# Nanobody contacts with an SseB family protein

The site considered here, on an SseB family protein from Absicoccus, mixes aromatic and aliphatic side chains with charged residues and exposed backbone. A binder has to cover the nonpolar surface without leaving the neighbouring polar groups short of partners. The binder is a 114-residue nanobody. Every structure and every outcome described here is computed, and none is measured.

Target sequence, possibly one domain of the protein: MLRAVWLFFTRRVMSLTNQIQSYMQEPTKTKLADTLILLCQNSLWMPMTILPKSGIKKVPDELIKGDRSYIPLFTDRKEIKDAYYNEFFWVRVSLPDLVDQYDAFVIDPFTTNFVIEKDLIEVIRQSRKEE

Starting nanobody: QVQLVESGGGLVQAGGSLRLSCAASGSISDIESMGWYRQAPGKQRELVAAINSGGKAVYADSVKGRFTLSRDNAKNTVYLQMNSLKPEDTAVYYCNVFSIRDYWGQGTQVTVSS

Computed backbone of the complex, before any changes:
């Protein structure tokens, strides 16, 4: 009982990261839908910096990929390199709360590197409205 | 969810010191970064100091060298040591756990008389 419960809890904590890895390795529409559902139901880490001029405004970090910038979000503390973690101030966020303000994200950029933009952002926006 | 308990405000003469405390309770996984903001009458709320779970702290230029922010991760508590207080430091001081949503407690009044 206790070992089975502990293994179940551990499996639940890792299921979001494993779900993303599964989708990235073998993409299907079903895996994508399941991945988006889990992403939207889970708290993610977002790196914040404080603009140096006055210390008043907090803004997310951005990663440049080609000609676009992406807000990095992390599924687990273990997905964040220690040097990067120590560089920023962190918040816990829900992806559905962000999609009105930002339109490009990268999930776990140091591992799975799952990009969310345009079409996927709109899917997330529409799923909130249909509730 | 996280609850914040602020303490340590009061009335002090210029040149004096105060120590503010903020204890956070709730899920530890939700408490990554904490800070103090202040708001004087007729002014916008401003960040005073912030500290991450690794102990990195930043300060507003107006308080650098006079204020020190520290953190006890075991107690989920931050402390703002305010030295060499000036009348310009008079404000309501608010503790904050960094979040996309702005949660503000009632705050604690700091009044510095000349």
């Amino acid at each position: 009982m206790l070992r089975a419960v502990w293994l179940f809890f551990t499996r639940r904590v890792m299921s979001l990261t494993n779900q993303i890895q599964s989708y990235m390795q073998e993409p299907t529409k079903t895996k994508l839908a399941d991945t988006l559902i889990l992403l939207c139901q889970n708290s993610l880490w977002m790196p914040m910096t404080i603009l140096p001029k006055s210390g008043i405004k907090k803004v997310p970090d951005e990663l440049i990929k080609g000609d676009r910038s992406y807000i990095p979000l992390f599924t687990d503390r273990k997905e964040i390199k220690d040097a990067y973690y120590n560089e920023f101030f962190w918040v816990r966020v829900s992806l559905p709360d962000l999609v009105d303000q930002y339109d490009a994200f990268v999930i776990d950029p140091f591992t799975t590197n799952f990009v969310i933009e345009k079409d996927l952002i709109e899917v997330i926006r529409q799923s909130r409205k249909e509730e | 969810q996280v609850q914040l308990v602020e303490s340590g405000g009061g009335l002090v003469q210029a040149g004096g010191s105060l120590r503010l405390s903020c204890a956070a309770s709730g899920s530890i996984s939700d408490i990554e970064s904490m800070g103090w903001y202040r708001q004087a009458p007729g002014k916008q709320r401003e960040l005073v100091a912030a500290i991450n779970s690794g102990g990195k702290a930043v300060y507003a230029d107006s308080v650098k060298g006079r204020f020190t922010l520290s953190r006890d991760n075991a107690k989920n508590t931050v402390y703002l040591q305010m030295n060499s207080l000036k009348p310009e430091d008079t404000a309501v001081y608010y503790c904050n756990v960094f979040s996309i949503r702005d949660y503000w407690g009632q705050g604690t009044q700091v009044t510095v008389s000349s």

Residues are numbered sequentially along each chain, not by an antibody scheme. In the starting model, the binder's CDR1 meets target Trp45, Tyr85, Trp90 and Arg92, while CDR2 lies along target residues 85 to 89. CDR3 and the framework reach target Ile50, Lys58, Val91 and Leu98. Each mutant is compared with the working design, the best found up to that point.

## CDR1 against the target's strand

Valine in place of binder Ser33 ranks worse. The serine rests against target Phe89 and hydrogen-bonds to the backbone of Trp90, whereas the mutant cannot be placed reliably on the target. Valine has no hydroxyl and adds a branched nonpolar group, and either difference could be responsible.

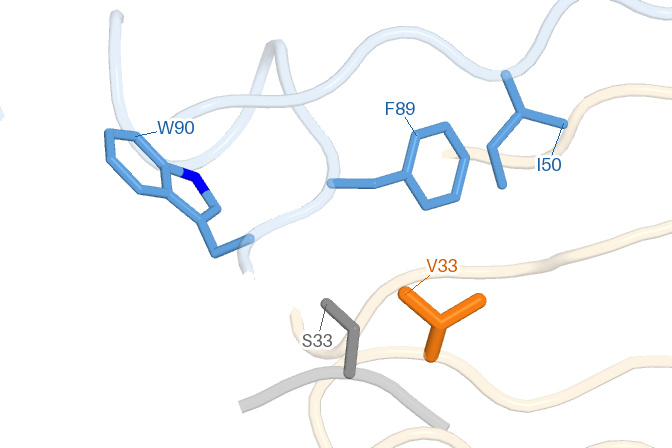
Valine in place of binder Ser33 near target Ile50, Phe89 and Trp90, with the old side chain gray, the new one orange and target residues blue. Throughout, dashed lines are the polar contacts of just the one model drawn; the text follows the consensus of the predictions, so the two can differ.

With threonine in place of binder Asp30, the ranking is essentially level. The aspartate forms a salt bridge with target Arg92, which the neutral threonine only grazes. This ion pair appears to contribute little, perhaps because water competes for both charges.

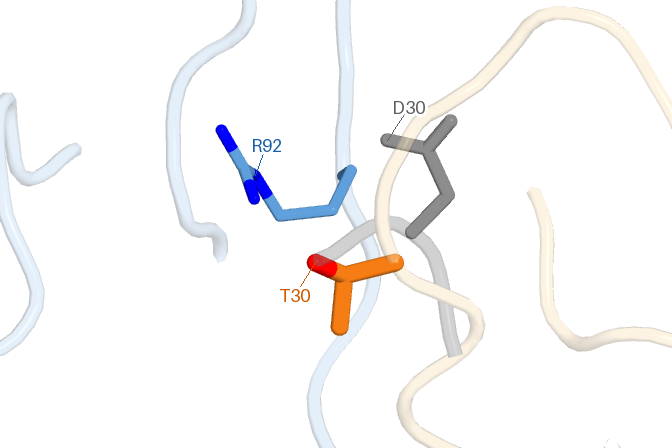
Threonine in place of binder Asp30, beside target Arg92.

Alanine in place of binder Ser33 is predicted to diminish binding. The serine's contacts with target Phe89 and Trp90 again give way to an uncertain binding mode. Alanine is smaller than serine, so crowding cannot explain both this mutant and the valine one, and the missing hydroxyl is the likelier common cause.

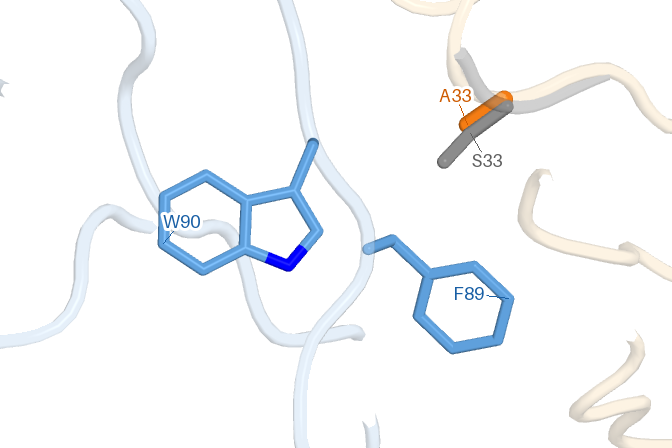
Alanine in place of binder Ser33, with target Phe89 and Trp90.

Glycine in place of binder Asp30 is predicted to be harmless, though it brings no gain. The salt bridge to target Arg92 dwindles to a marginal contact, and the hydrogen bond from framework Tyr37 to target Lys58 also disappears. Neither seems essential, and the working design keeps its aspartate.

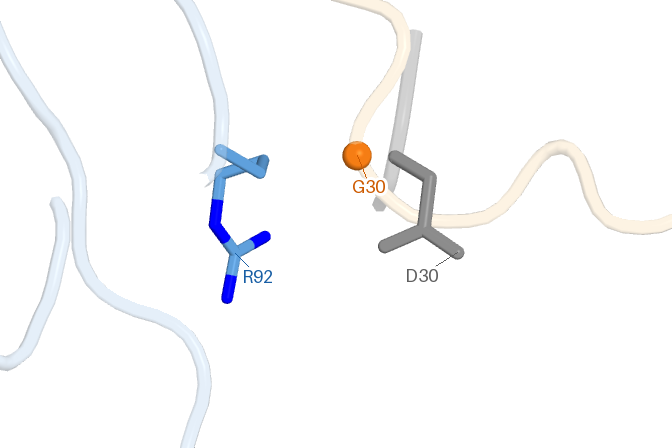
Glycine in place of binder Asp30, beside target Arg92.

## CDR3 and CDR2 on either side of target Phe89

Lysine in place of binder Ser99, in CDR3, is inferior by the score. The serine makes only slight contact with target Val91, yet the mutant has no dependable modelled position. A long cationic side chain may lack room here, or may be repelled by the nearby target Arg92.

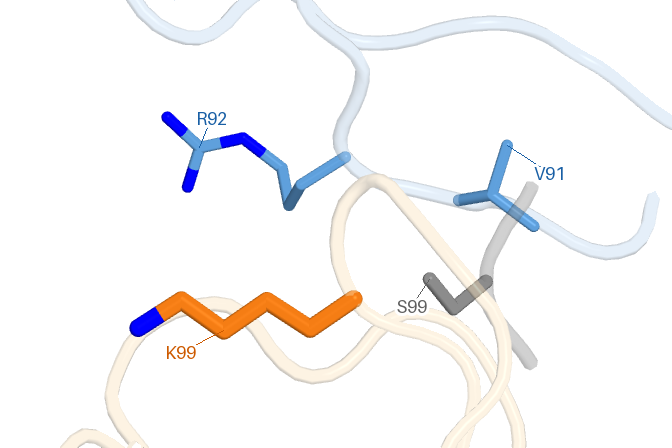
Lysine in place of binder Ser99, laid onto the earlier design's pose, with target Val91 and Arg92.

Phenylalanine in place of binder Lys56, in CDR2, is predicted to boost binding and enters the working design. The lysine donates a hydrogen bond to the backbone of target Glu87, while the ring lies against the whole stretch of Asn86, Glu87, Phe88 and Phe89. Elsewhere, framework Arg45 gains contact with target Ile56, and binder Asn52 gains a hydrogen bond to the Tyr85 backbone. Broad coverage of this partly aromatic surface is probably worth more than the lysine's polar contact.

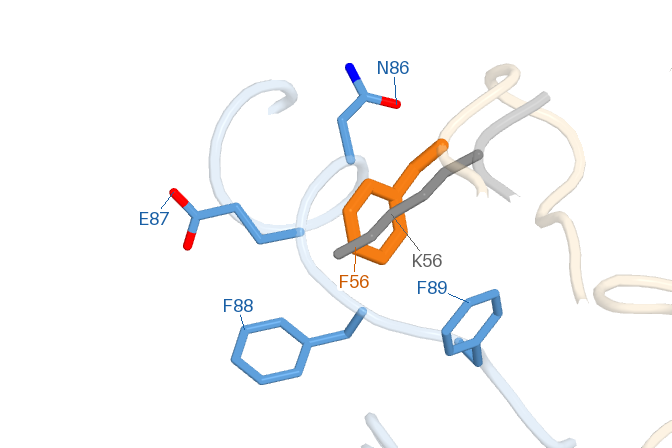
Phenylalanine in place of binder Lys56, with target Asn86, Glu87, Phe88 and Phe89.

## CDR1 and CDR2 around target Tyr85 and Trp90

Glutamine in place of binder Ser29 ranks about the same and is not carried forward. In the working design the serine only brushes target Arg92, whereas the glutamine mutant makes a backbone hydrogen bond to it. That bond needs no particular side chain, and it brings no evident benefit.

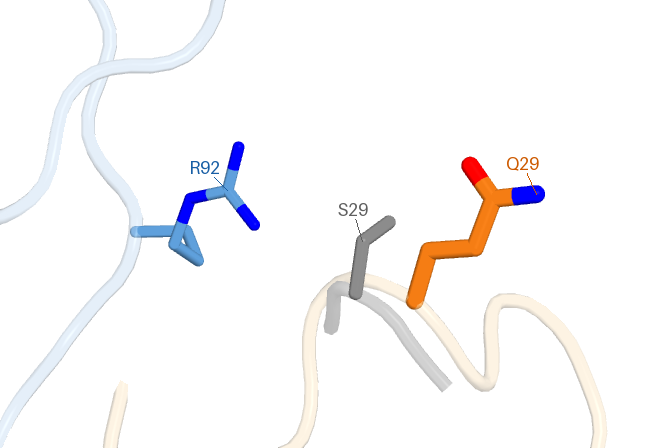
Glutamine in place of binder Ser29, beside target Arg92.

Alanine in place of binder Ser33, now alongside Phe56, ranks far worse. The serine still touches target Phe89 and bonds to the Trp90 backbone, but without it the model finds no convincing arrangement of the two proteins. The added aromatic contact in CDR2 evidently does not compensate.

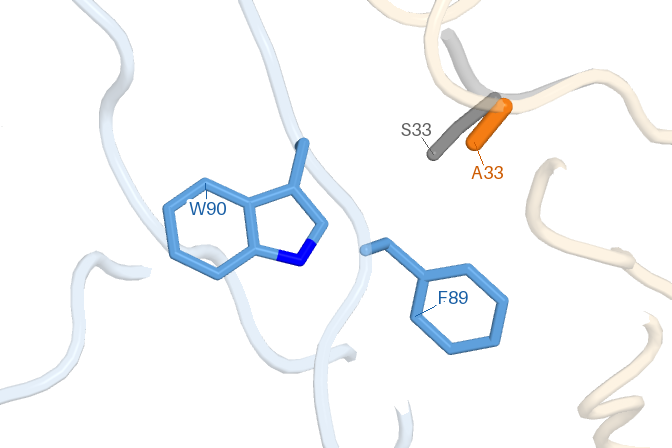
Alanine in place of binder Ser33, laid onto the earlier design's pose, with target Phe89 and Trp90.

Asparagine in place of binder Ser53 is superior by the score, and the working design adopts it. The serine hydrogen-bonds to target Tyr85, which the asparagine scarcely meets, so the contacts do not explain the gain. Asparagine often suits tight turns, and an effect on the shape of CDR2 is one possibility.

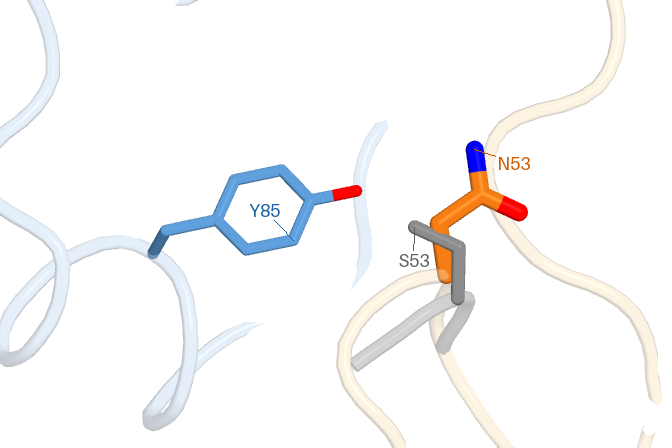
Asparagine in place of binder Ser53, beside target Tyr85.

Tyrosine in place of binder Ser33 is predicted to be very harmful. No trustworthy complex emerges to replace the one in which serine contacts target Phe89 and Trp90. Tyrosine has a hydroxyl, but carries it at the far end of a large ring. Together with valine and alanine, this suggests that the site needs a hydrogen-bonding group held close to the binder's main chain.

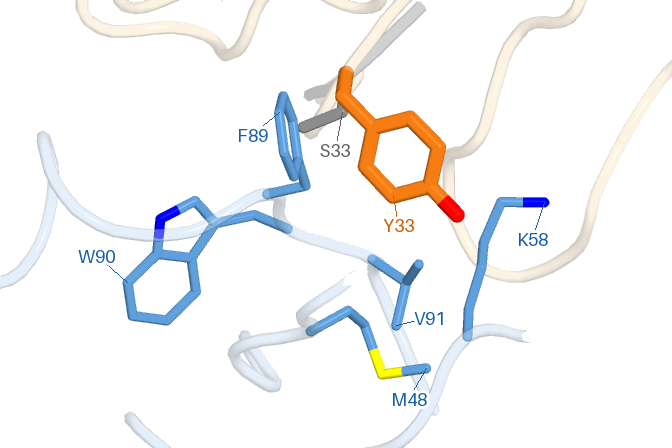
Tyrosine in place of binder Ser33, laid onto the earlier design's pose, with target Met48, Lys58, Phe89, Trp90 and Val91.

Histidine in place of binder Asn53 ranks worse. Both residues make only glancing contact with target Tyr85, and the differences appear elsewhere. Binder Glu32 loses its hydrogen bond to target Trp45 and the salt bridge it has by now formed with Arg92, and binder Phe56 leaves target Asn86. The ring, bulkier than serine or asparagine, may shift how both loops sit.

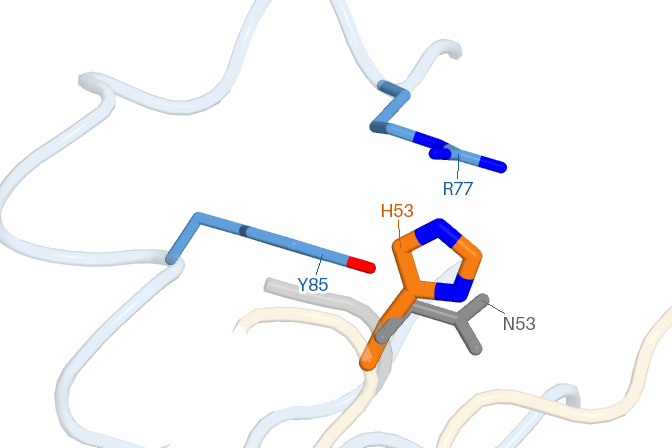
Histidine in place of binder Asn53, with target Arg77 and Tyr85.

Alanine in place of binder Glu32 is predicted to weaken binding. The glutamate hydrogen-bonds to target Trp45 and Tyr85, lies against Trp45, Trp90 and Arg92, and pairs with the arginine's charge. Alanine retains only the contact with Trp45. Binder Asn53 gains a hydrogen bond to Tyr85, but Phe56 loses touch with Asn86. A methyl group probably cannot fill this aromatic cluster or satisfy its hydrogen-bond donors as a carboxylate side chain can.

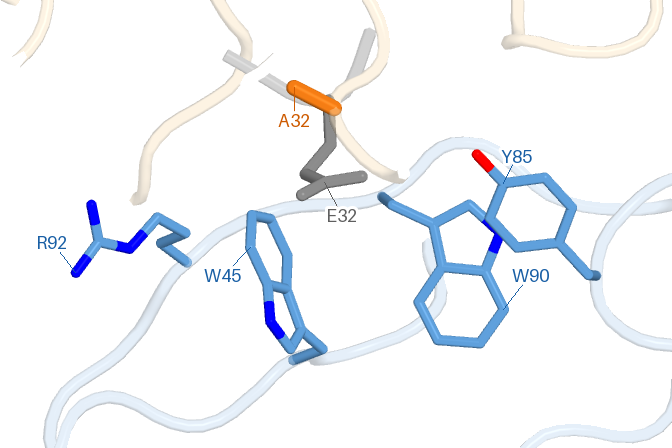
Alanine in place of binder Glu32, with target Trp45, Tyr85, Trp90 and Arg92.

## CDR3 beside target Val91

Phenylalanine in place of binder Ser99 is inferior by the score. The serine skims target Val91, and the much larger ring merely skims Val91 and Arg92. It adds nonpolar bulk without finding a surface to cover. Since neutral phenylalanine and charged lysine both fare poorly, size is a more plausible shared cause than charge.

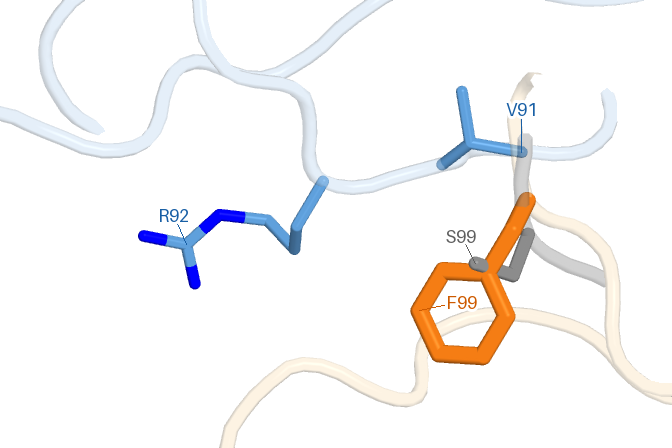
Phenylalanine in place of binder Ser99, with target Val91 and Arg92.

Glycine in place of binder Ser99 is predicted to be helpful and joins Phe56 and Asn53 in the working design. Contact with target Val91 is as faint as before, so no new interaction accounts for the result. Removing the side chain may let CDR3 settle more comfortably, which would fit the penalties for both larger residues.

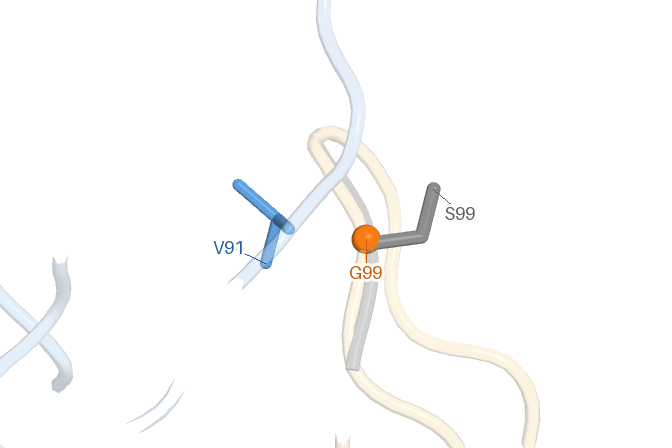
Glycine in place of binder Ser99, beside target Val91.

## CDR1 at the aromatic cluster

A mutant with alanine in place of binder Ser29 and aspartate in place of binder Glu32 ranks better, and both changes are kept. Ser29 has no persistent target contact at this stage, and the alanine just reaches target Trp45. The aspartate gives up the glutamate's hydrogen bond to Trp45 and its contact with Arg92. It keeps the hydrogen bond to Tyr85 and nestles against Trp45, Tyr85 and Trp90.

Binder Asn53 and Gly54 also gain backbone hydrogen bonds to target Tyr85, while the bond from framework Tyr37 to target Lys58 is lost. The shorter acid may let CDR2 approach Tyr85 more closely, but neither change is tested alone, so the gain belongs to the pair.

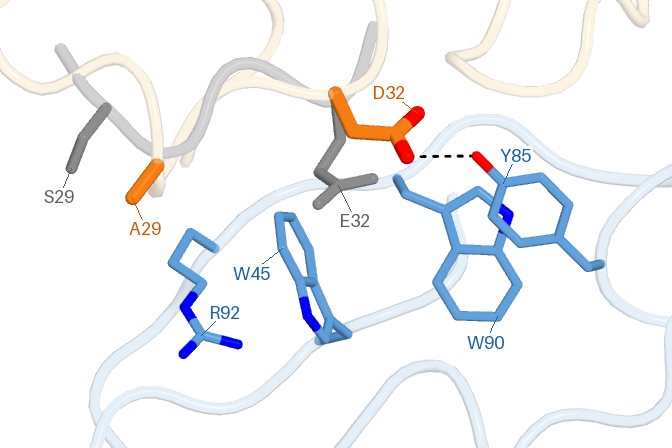
Aspartate in place of binder Glu32 and alanine in place of binder Ser29, with target Trp45, Tyr85, Trp90 and Arg92.

## The resulting complex

The best design overall carries Ala29, Asp32, Asn53, Phe56 and Gly99. It ranks far better than the starting nanobody, and its interface is predicted with confidence.

Final nanobody: QVQLVESGGGLVQAGGSLRLSCAASGSIADIDSMGWYRQAPGKQRELVAAINNGGFAVYADSVKGRFTLSRDNAKNTVYLQMNSLKPEDTAVYYCNVFGIRDYWGQGTQVTVSS

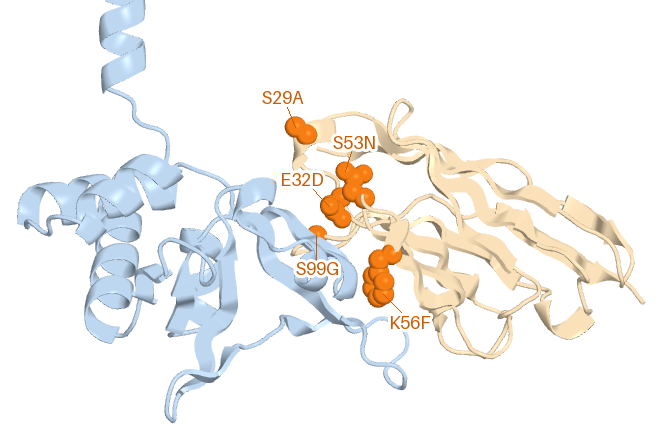
The whole final complex, with the target pale blue, the binder pale orange and side chains that differ from the start shown as orange spheres.

## What the predictions favor at this site

The modelled interface centres on the target's aromatic residues. Target Phe89 is surrounded by binder Ser33, Ala50, Asn52, Val58, Phe56 and Phe98, while target Tyr85 forms hydrogen bonds with Asp32 and CDR2. Framework Tyr37, Arg45 and Trp104 cover target Ile56, Leu47 meets target Ile50, and CDR3 Asp102 pairs with target Lys58, although none of these binder positions is varied.

On the binder, the predictions favor serine at position 33 for its bond to the Trp90 backbone, an acidic side chain at 32 among the aromatic rings, and phenylalanine at 56 across target residues 86 to 89. They also prefer asparagine at 53 and glycine at 99, possibly for reasons of loop shape. Positions 29 and 30 appear tolerant, and their polar contacts with target Arg92 count for little. The changes to avoid are those that remove or displace the hydroxyl at 33, cut position 32 back to a methyl group, put histidine at 53, or add a large side chain at 99.